# Substitutions in a minibinder against an ASCH domain-containing protein

The starting design is a 63-residue minibinder that sets a helix, a loop and the edge of a strand against a surface made mostly of loops. That surface belongs to the target, an ASCH domain-containing protein from Actinomycetes, possibly represented here by just one domain.

Target sequence: MTIDTTRSARPTQSCRALSVRRPWANLIVAGYKTVENRTWSTSYRGDLLIHAGKNWDHDGPISALAQGIVGFASPGRCPGGYLGVVRLVDVHPAAGCCAPWGHQGPGVFHWVLTDAVELAAPVPGPGRLGLYRPPAGIMVVR

Starting binder: MKIVKFTVFLTDEEHHDMFQFGEIPEEVSKVLDEYGVEPEDMDVESVERVNGLYKVSFKLFYD

Modelled complex:
């Protein structure tokens, strides 16, 4: 299945993009990290194009190693830009659930992600805050 | 890397437009411009409903 992000102009069928810090974005598109933590929610469900931001979260390598996941220890191993697509299947308030990736606490929402597919190569470009319209010309083969 | 935190109070429309469509309110854009930071270098730390507005707290990451 091929996802054509350039056809996202319609509200009911649009693919949305989300910017995530490294290496969390890299862990997501590699299929390891199945829950993203946010302090805000959305009613959107469907394909989510993952953008890896410029910033590095030092907690990322620690969390990955705690799960026995190697290869995400440094920025040089974790490219930035548009990396791949997941499917956003659920968003719910944290309630002692979604281990090991789900954080707990008031105001935390768990964004449940499935079906990760990496792009053939990262596509350079800036990210944005919130859910946004993907850049034109990005194609993902499922 | 340096971190700065700031808080804004958003209307329902501003909150919706920012989170669902990536449309940055002017008061947030001014802070990003002040620190020379792109929206992707900003985390939303918390969102609370206060007196008919959304109290949104941000962390900016910059060098």
């Amino acid at each position: 299945m091929t996802i054509d992000t350039t056809r996202s102009a319609r509200p009911t069928q649009s693919c949305r993009a989300l910017s995530v810090r490294r290496p969390w974005a890299n862990l997501i598109v590699a299929g390891y990290k199945t829950v993203e933590n946010r302090t805000w929610s959305t009613s959107y469900r469907g394909d989510l194009l993952i953008h890896a931001g410029k910033n590095w979260d030092h907690d990322g390598p620690i969390s990955a190693l705690a799960q026995g996941i190697v290869g995400f220890a440094s920025p040089g191993r974790c490219p930035g830009g548009y990396l791949g697509v997941v499917r956003l299947v659920d968003v719910h308030p944290a309630a002692g659930c979604c281990a090991p990736w789900g954080h707990q606490g008031p105001g935390v929402f768990h964004w449940v992600l499935t079906d990760a597919v990496e792009l053939a190569a990262p596509v350079p470009g800036p990210g944005r805050l919130g859910l946004y319209r993907p850049p034109a010309g990005i194609m993902v083969v499922r | 890397m340096k971190i700065v935190k700031f808080t804004v109070f958003l209307t329902d429309e501003e909150h919706h437009d920012m989170f669902q469509f990536g449309e940055i309110p002017e008061e947030v854009s001014k802070v990003l411009d002040e620190y020379g930071v792109e929206p992707e270098d900003m985390d939303v730390e918390s969102v609370e409903r206060v007196n008919g507005l959304y109290k949104v707290s941000f962390k900016l990451f910059y060098d």

Where the binder's first helix ends, F19, F21 and G22 form backbone-to-backbone hydrogen bonds with target L131. Binder F19 also rests against target W40, while Q20 hydrogen-bonds with target R16, S41 and T42. Binder M18, I24 and M42 gather around target L129.

In the binder's loop, P39 meets target R128, E40 lies along target P126 and G127, and D41 engages target K54 and N55. On the second strand, binder D43 forms a salt bridge with target R21, and V44 contacts target T39 and W40.

All structures and binding outcomes here are computational estimates, and none has been measured. Each trial modifies the current lead, which at first is the starting design.

## Trial 1: G22W/D43W/F58V

G22W/D43W/F58V is predicted to give a far poorer binder than the current lead. Binder G22 originally bonds to the backbone of target L131, D43 pairs with target R21, and F58 grazes target L129. The variant cannot be placed reliably, so its contacts are unknown. Losing the salt bridge or replacing a flexible glycine with a bulky ring could each be responsible.

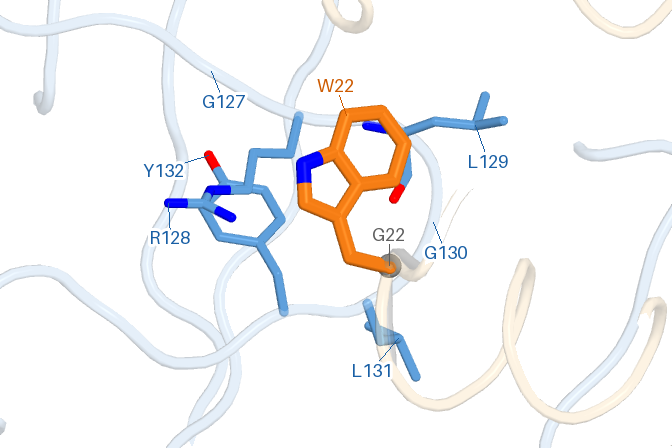
G22W laid onto the earlier design's pose, with the old side chain gray, the new one orange and target G127 through Y132 blue. Each close-up shows one of several predicted models, with close polar atoms joined by dashes; a bond that most other predictions lack is treated as absent in the text.

## Trial 2: M1L/F19W

Per the model, M1L/F19W probably lowers affinity for the target. In the current lead, binder M1 only brushes target N55, whereas F19 sits against target W40. A larger indole may fit poorly there, but the variant's pose is uncertain and the two substitutions are not separated.

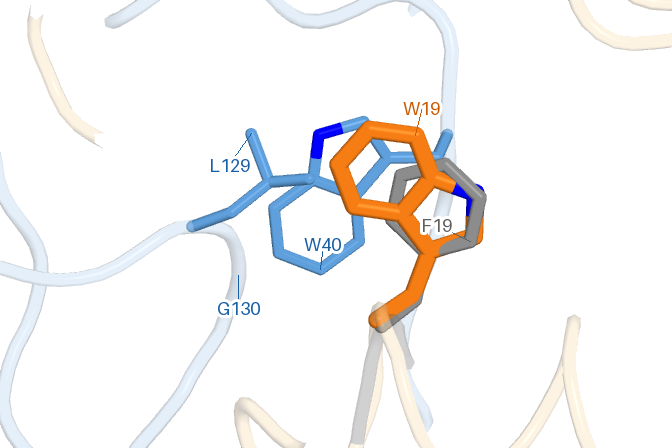
Binder F19W beside target W40, L129 and G130.

## Trial 3: F19P/F58W

For F19P/F58W, the computed verdict is destabilizing for binding. Proline removes the binder ring that meets target W40 and may distort the helix that bonds to target L131. F58W adds bulk near target L129. No dependable pose emerges to distinguish these explanations.

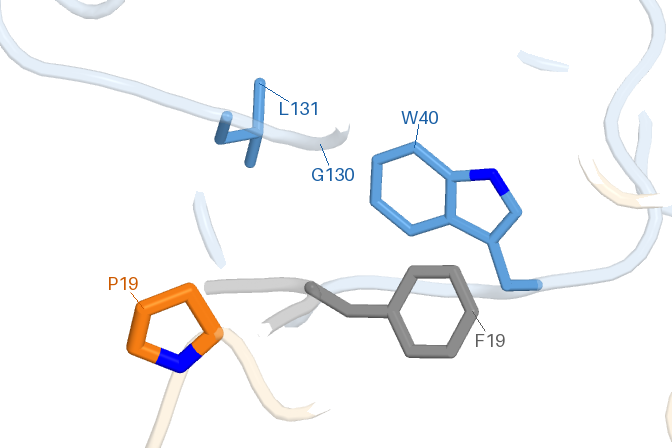
F19P laid onto the earlier design's pose, with target W40, G130 and L131.

## Trial 4: Q20Y/D43N/F61I

With Q20Y/D43N/F61I, the design is expected to bind far more weakly than the current lead. Tyrosine replaces the binder amide that bonds to target S41 and T42. Target R21, meanwhile, loses both the charge of binder D43 and the ring of F61. Any of these losses could matter, and the new contacts are unresolved.

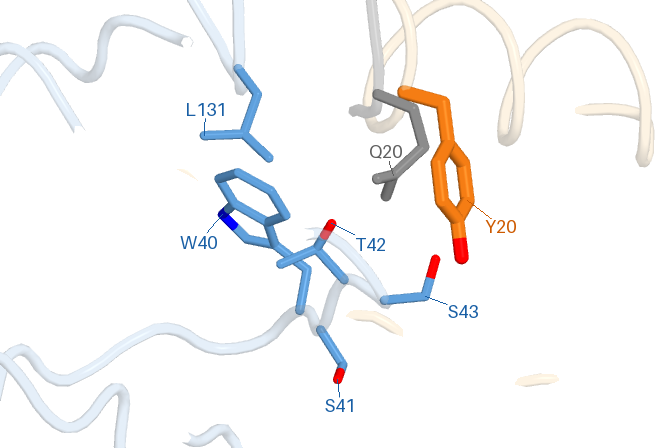
Q20Y laid onto the earlier design's pose, with target W40, S41, T42 and L131.

## Trial 5: M18F

The model suggests that M18F lowers affinity. Binder M18 lies against target L129, and the variant has no trustworthy placement. Since both side chains are hydrophobic, shape is the likelier problem: a rigid ring may not fit where a flexible methionine does.

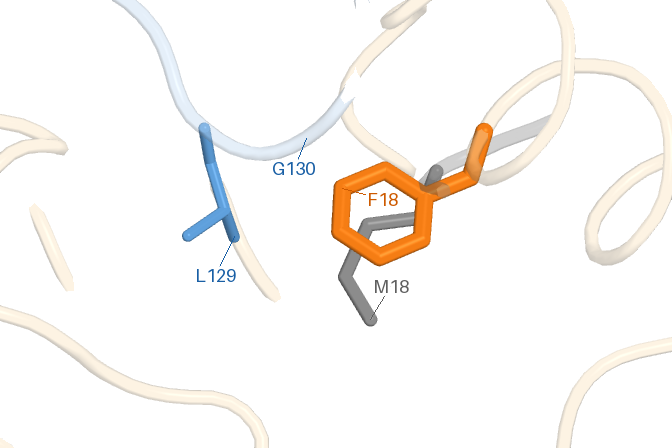
Binder M18F near target L129 and G130.

## Trial 6: M18L/E40D/D43E

The variant M18L/E40D/D43E is predicted to destabilize binding. These conservative substitutions reshape the binder residues facing target L129, G127 and R21, respectively. Preserving charge and hydrophobicity appears insufficient, though without a reliable pose the loss cannot be traced to one site.

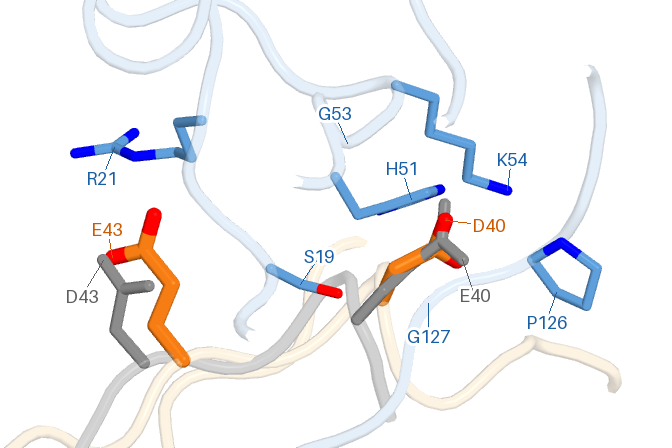
Binder E40D and D43E with target residues including R21, K54, P126 and G127.

## Trial 7: D43E

D43E alone is modelled as a poorer binder than the current lead. Its pose is uncertain, but glutamate keeps the charge and adds a methylene, which suggests that the salt bridge to target R21 depends on aspartate's shorter reach. This substitution could also account for the loss in trial 6.

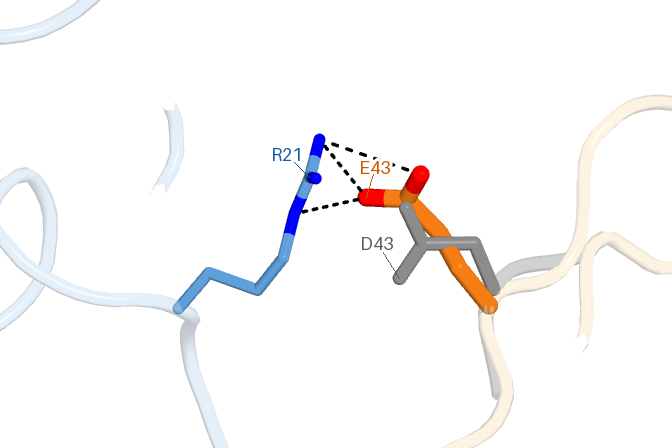
Binder D43E beside target R21.

## Trial 8: M18I/S46Q

By the model's estimate, M18I/S46Q reduces affinity. Isoleucine introduces a branch close to the binder's helical backbone, where M18 meets target L129. Glutamine lengthens a residue that only skims target T39. The variant cannot be positioned with confidence, and neither substitution can be singled out.

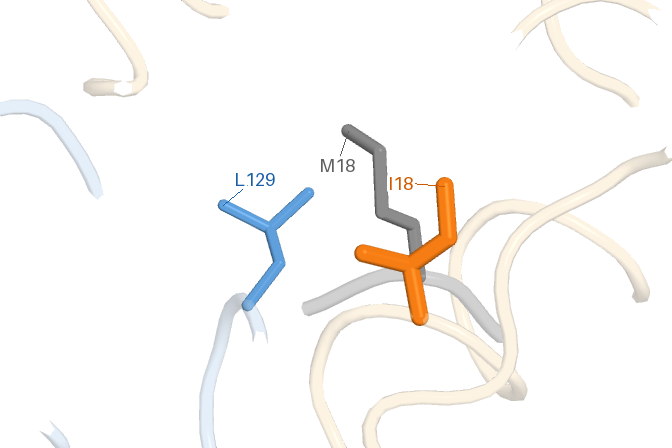
Binder M18I next to target L129.

## Trial 9: F19S

The computed verdict on F19S is weaker binding. Serine could in principle keep the backbone bond to target L131, but it cannot cover target W40 as phenylalanine does. No reliable pose confirms this, though together with the tryptophan and proline variants it suggests that phenylalanine's size and shape suit the site.

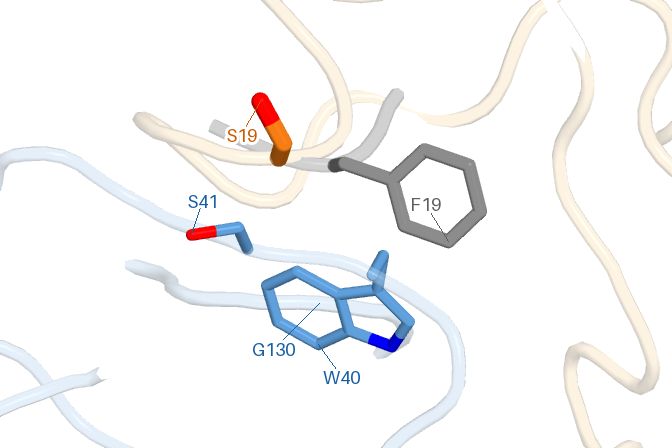
Binder F19S with target W40, S41 and G130.

## Trial 10: Q20H/D41S

Q20H/D41S is predicted to bind less well than the current lead. Histidine changes the hydrogen-bonding geometry offered to target S41 and T42. Serine removes the binder carboxylate that pairs with target K54 and bonds to N55. Either polar patch may suffer, but the variant's placement is unclear.

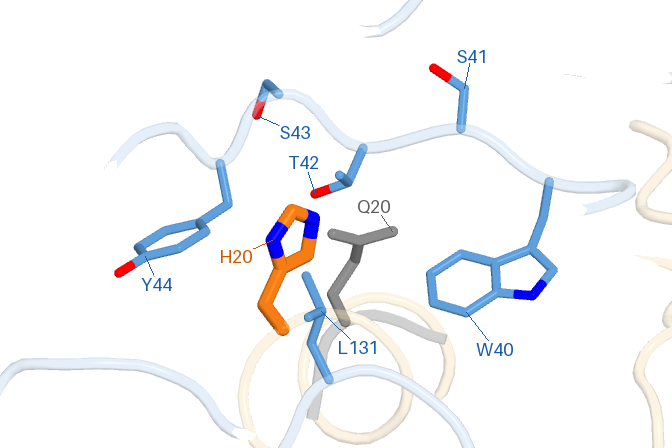
Binder Q20H with target W40 through Y44 and L131.

## Trial 11: E40R

Per the model, E40R probably lowers affinity sharply. Binder E40 lies against target P126 and G127 and hydrogen-bonds to the G127 backbone. Arginine is longer and reverses the charge near target K54 and R128, so crowding and repulsion are both plausible, although there is no dependable pose to check. The starting design remains the current lead.

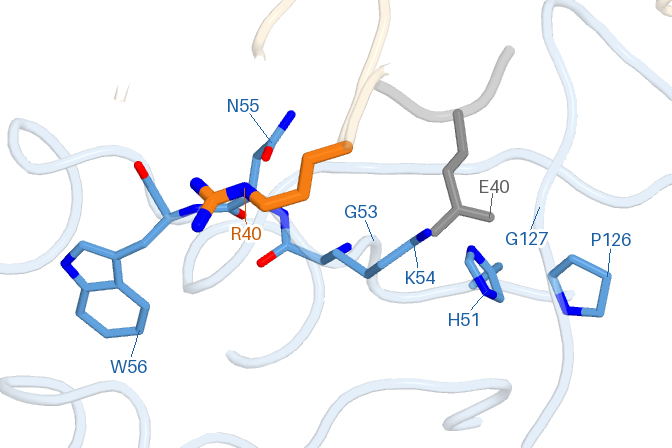
E40R laid onto the earlier design's pose, with target residues including H51, K54, P126 and G127.

## Trial 12: E40D/V44A

For E40D/V44A, the computed verdict is strongly stabilizing for binding. Binder D40 keeps the hydrogen bond to the target G127 backbone and trades contact with target P126 for R128. Binder A44 retains its backbone bond to target T39 but gives up valine's contact with target W40. Elsewhere, binder V47 gains contact with target T39, and M42 loses contact with target L129.

The shorter side chains may let the loop and strand settle more comfortably while preserving their hydrogen bonds. Both substitutions carry forward in the current lead.

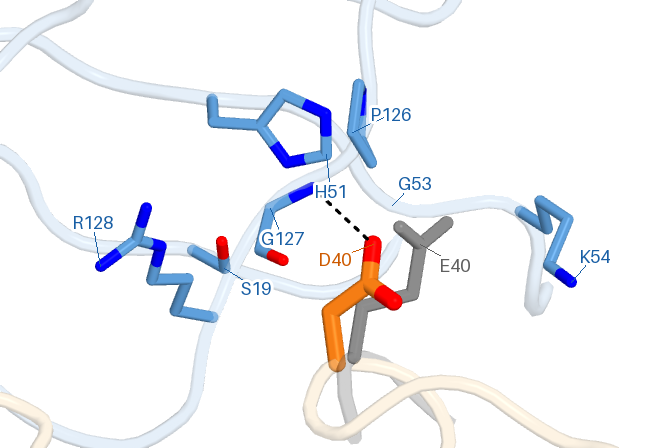
Binder E40D with target residues including S19, H51, G127 and R128.

## Trial 13: E45Q

E45Q is expected to give a poorer binder than the current lead. Both the old and new binder residues make only glancing contact with target T39, so the contacts do not explain the result. Losing negative charge against a rather basic site is one possibility. E45 stays.

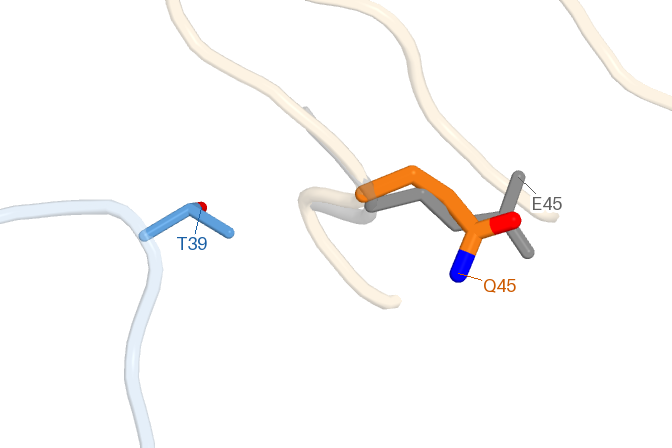
Binder E45Q near target T39.

## Trial 14: F21E

The model indicates that F21E probably boosts affinity. The backbone bond between binder position 21 and target L131 persists, and no new contact accounts for the gain. Glutamate may benefit from longer-range attraction to target R10 and R16. F21E joins E40D/V44A in the current lead.

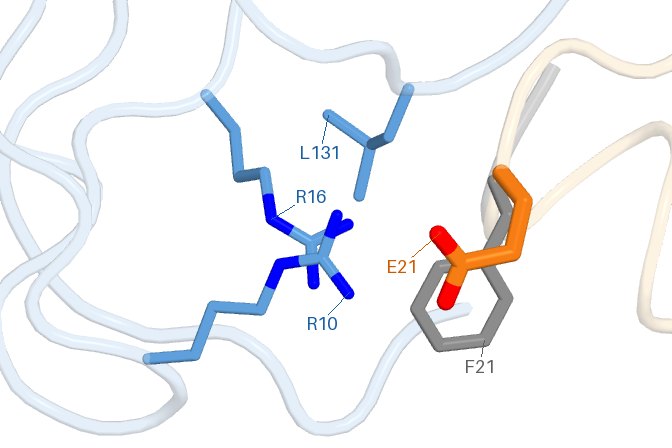
Binder F21E with target R10, R16 and L131.

## Trial 15: A44V

The reversion A44V is computed to destabilize binding. Valine keeps the backbone bond to target T39 and regains contact with target W40. However, binder D40, V47 and F61 lose their contacts with target R128, T39 and N55, respectively.

This trial isolates position 44 and supports a contribution from alanine, which is retained. The larger side chain seems to gain a local contact at the expense of the wider fit.

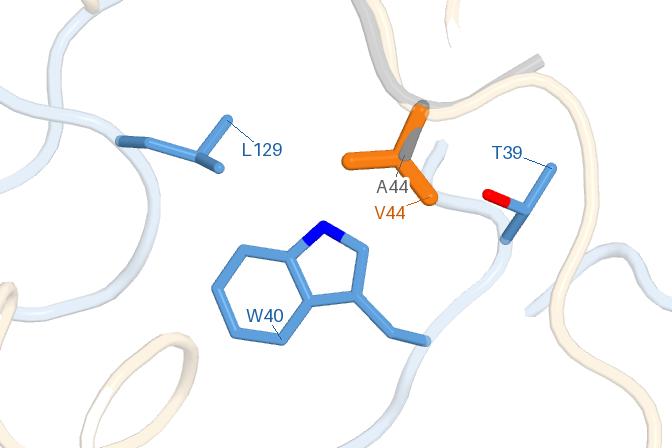
Binder A44V with target T39, W40 and L129.

## Trial 16: D40T

With D40T, predicted binding is poorer than for the current lead. Threonine still lies against target G127 and R128, but the hydrogen bond to the G127 backbone disappears, as does the contact between binder F61 and target N55. Filling this space is apparently no substitute for a carboxylate, and D40 is kept.

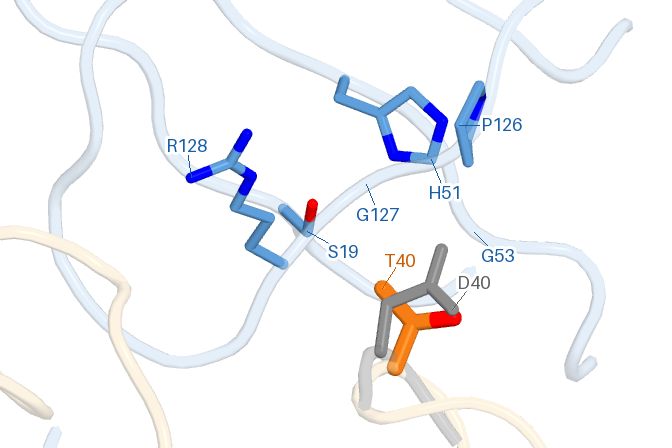
Binder D40T with target residues including P126, G127 and R128.

## Trial 17: M18A/I24T/V47I

Per the model, M18A/I24T/V47I probably raises affinity substantially. The smaller binder residues A18 and T24 now only graze target L129, while binder F19 gains contact with it. At binder position 47, isoleucine rests against target W40, where valine met target T39.

Trimming around the leucine may make room for F19, and I47 may supply hydrophobic contact that A44 cannot. Their separate contributions are unknown, and all three substitutions enter the current lead.

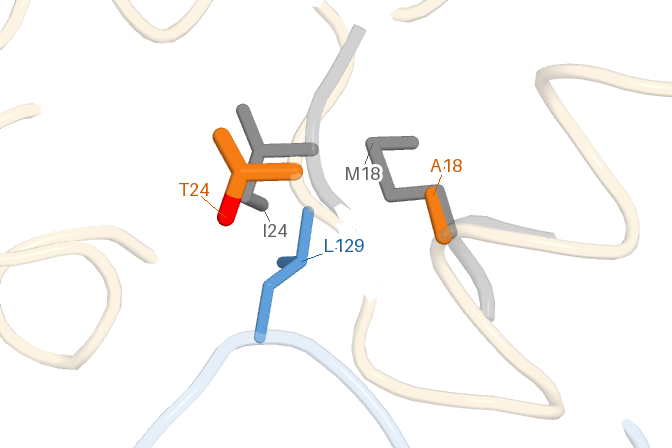
Binder M18A and I24T around target L129.

## Trial 18: D40L

The computed verdict on D40L is strongly destabilizing for binding. Leucine's side chain cannot reproduce the hydrogen bond from binder D40 to the target G127 backbone. The binder adopts a different pose, with L40 against target R16, which suggests that the aspartate helps set its orientation. D40L is not carried forward.

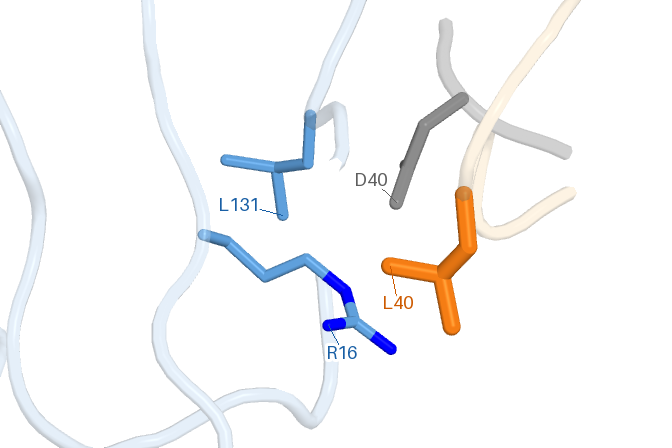
D40L with the old binder laid onto the new pose, beside target R16 and L131.

## The final design

The best design overall comes from trial 17 and carries M18A/F21E/I24T/E40D/V44A/V47I. It is predicted to bind far better than the starting design, and its interface is modelled with confidence.

Final binder: MKIVKFTVFLTDEEHHDAFQEGETPEEVSKVLDEYGVEPDDMDAESIERVNGLYKVSFKLFYD

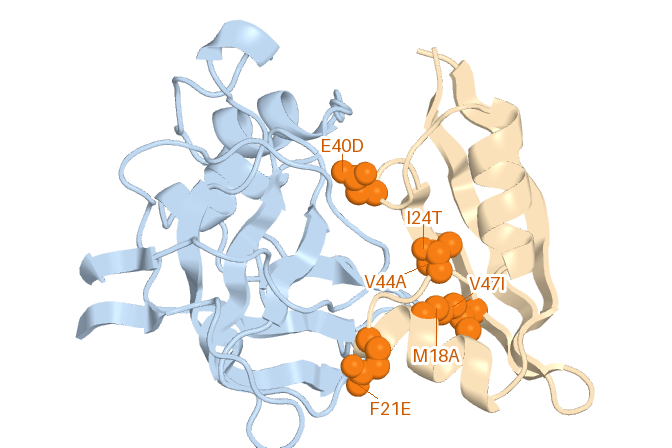
The whole final complex, with the target pale blue, the binder pale orange and side chains that differ from the start as orange spheres.

## What this target wants from a binder

The predictions favor short acidic side chains along the binder's loop and second strand: D40 at the target G127 backbone, D41 at target K54 and N55, and D43 at target R21. Glutamate is also preferred over phenylalanine at binder position 21 and over glutamine at 45, perhaps because the site is basic.

At the helix end, they favor keeping the backbone bonds to target L131, with binder F19 against target W40 and L129 and Q20 bonded to target S41 and T42. Support for binder Q20, G22 and D41 comes only from their contacts and from combined substitutions.

Hydrophobic bulk appears useful only in particular places. Binder M42 and F58 meet target L129 in the final model, and F61 meets target R21 and N55, but alanine is favored over valine at position 44. Small residues at binder positions 18 and 24 are favored as a set with I47, which reaches target W40.

The predictions argue against arginine, leucine or threonine at binder position 40, a longer acid at 43, phenylalanine at 18, and giving up the phenylalanine at 19.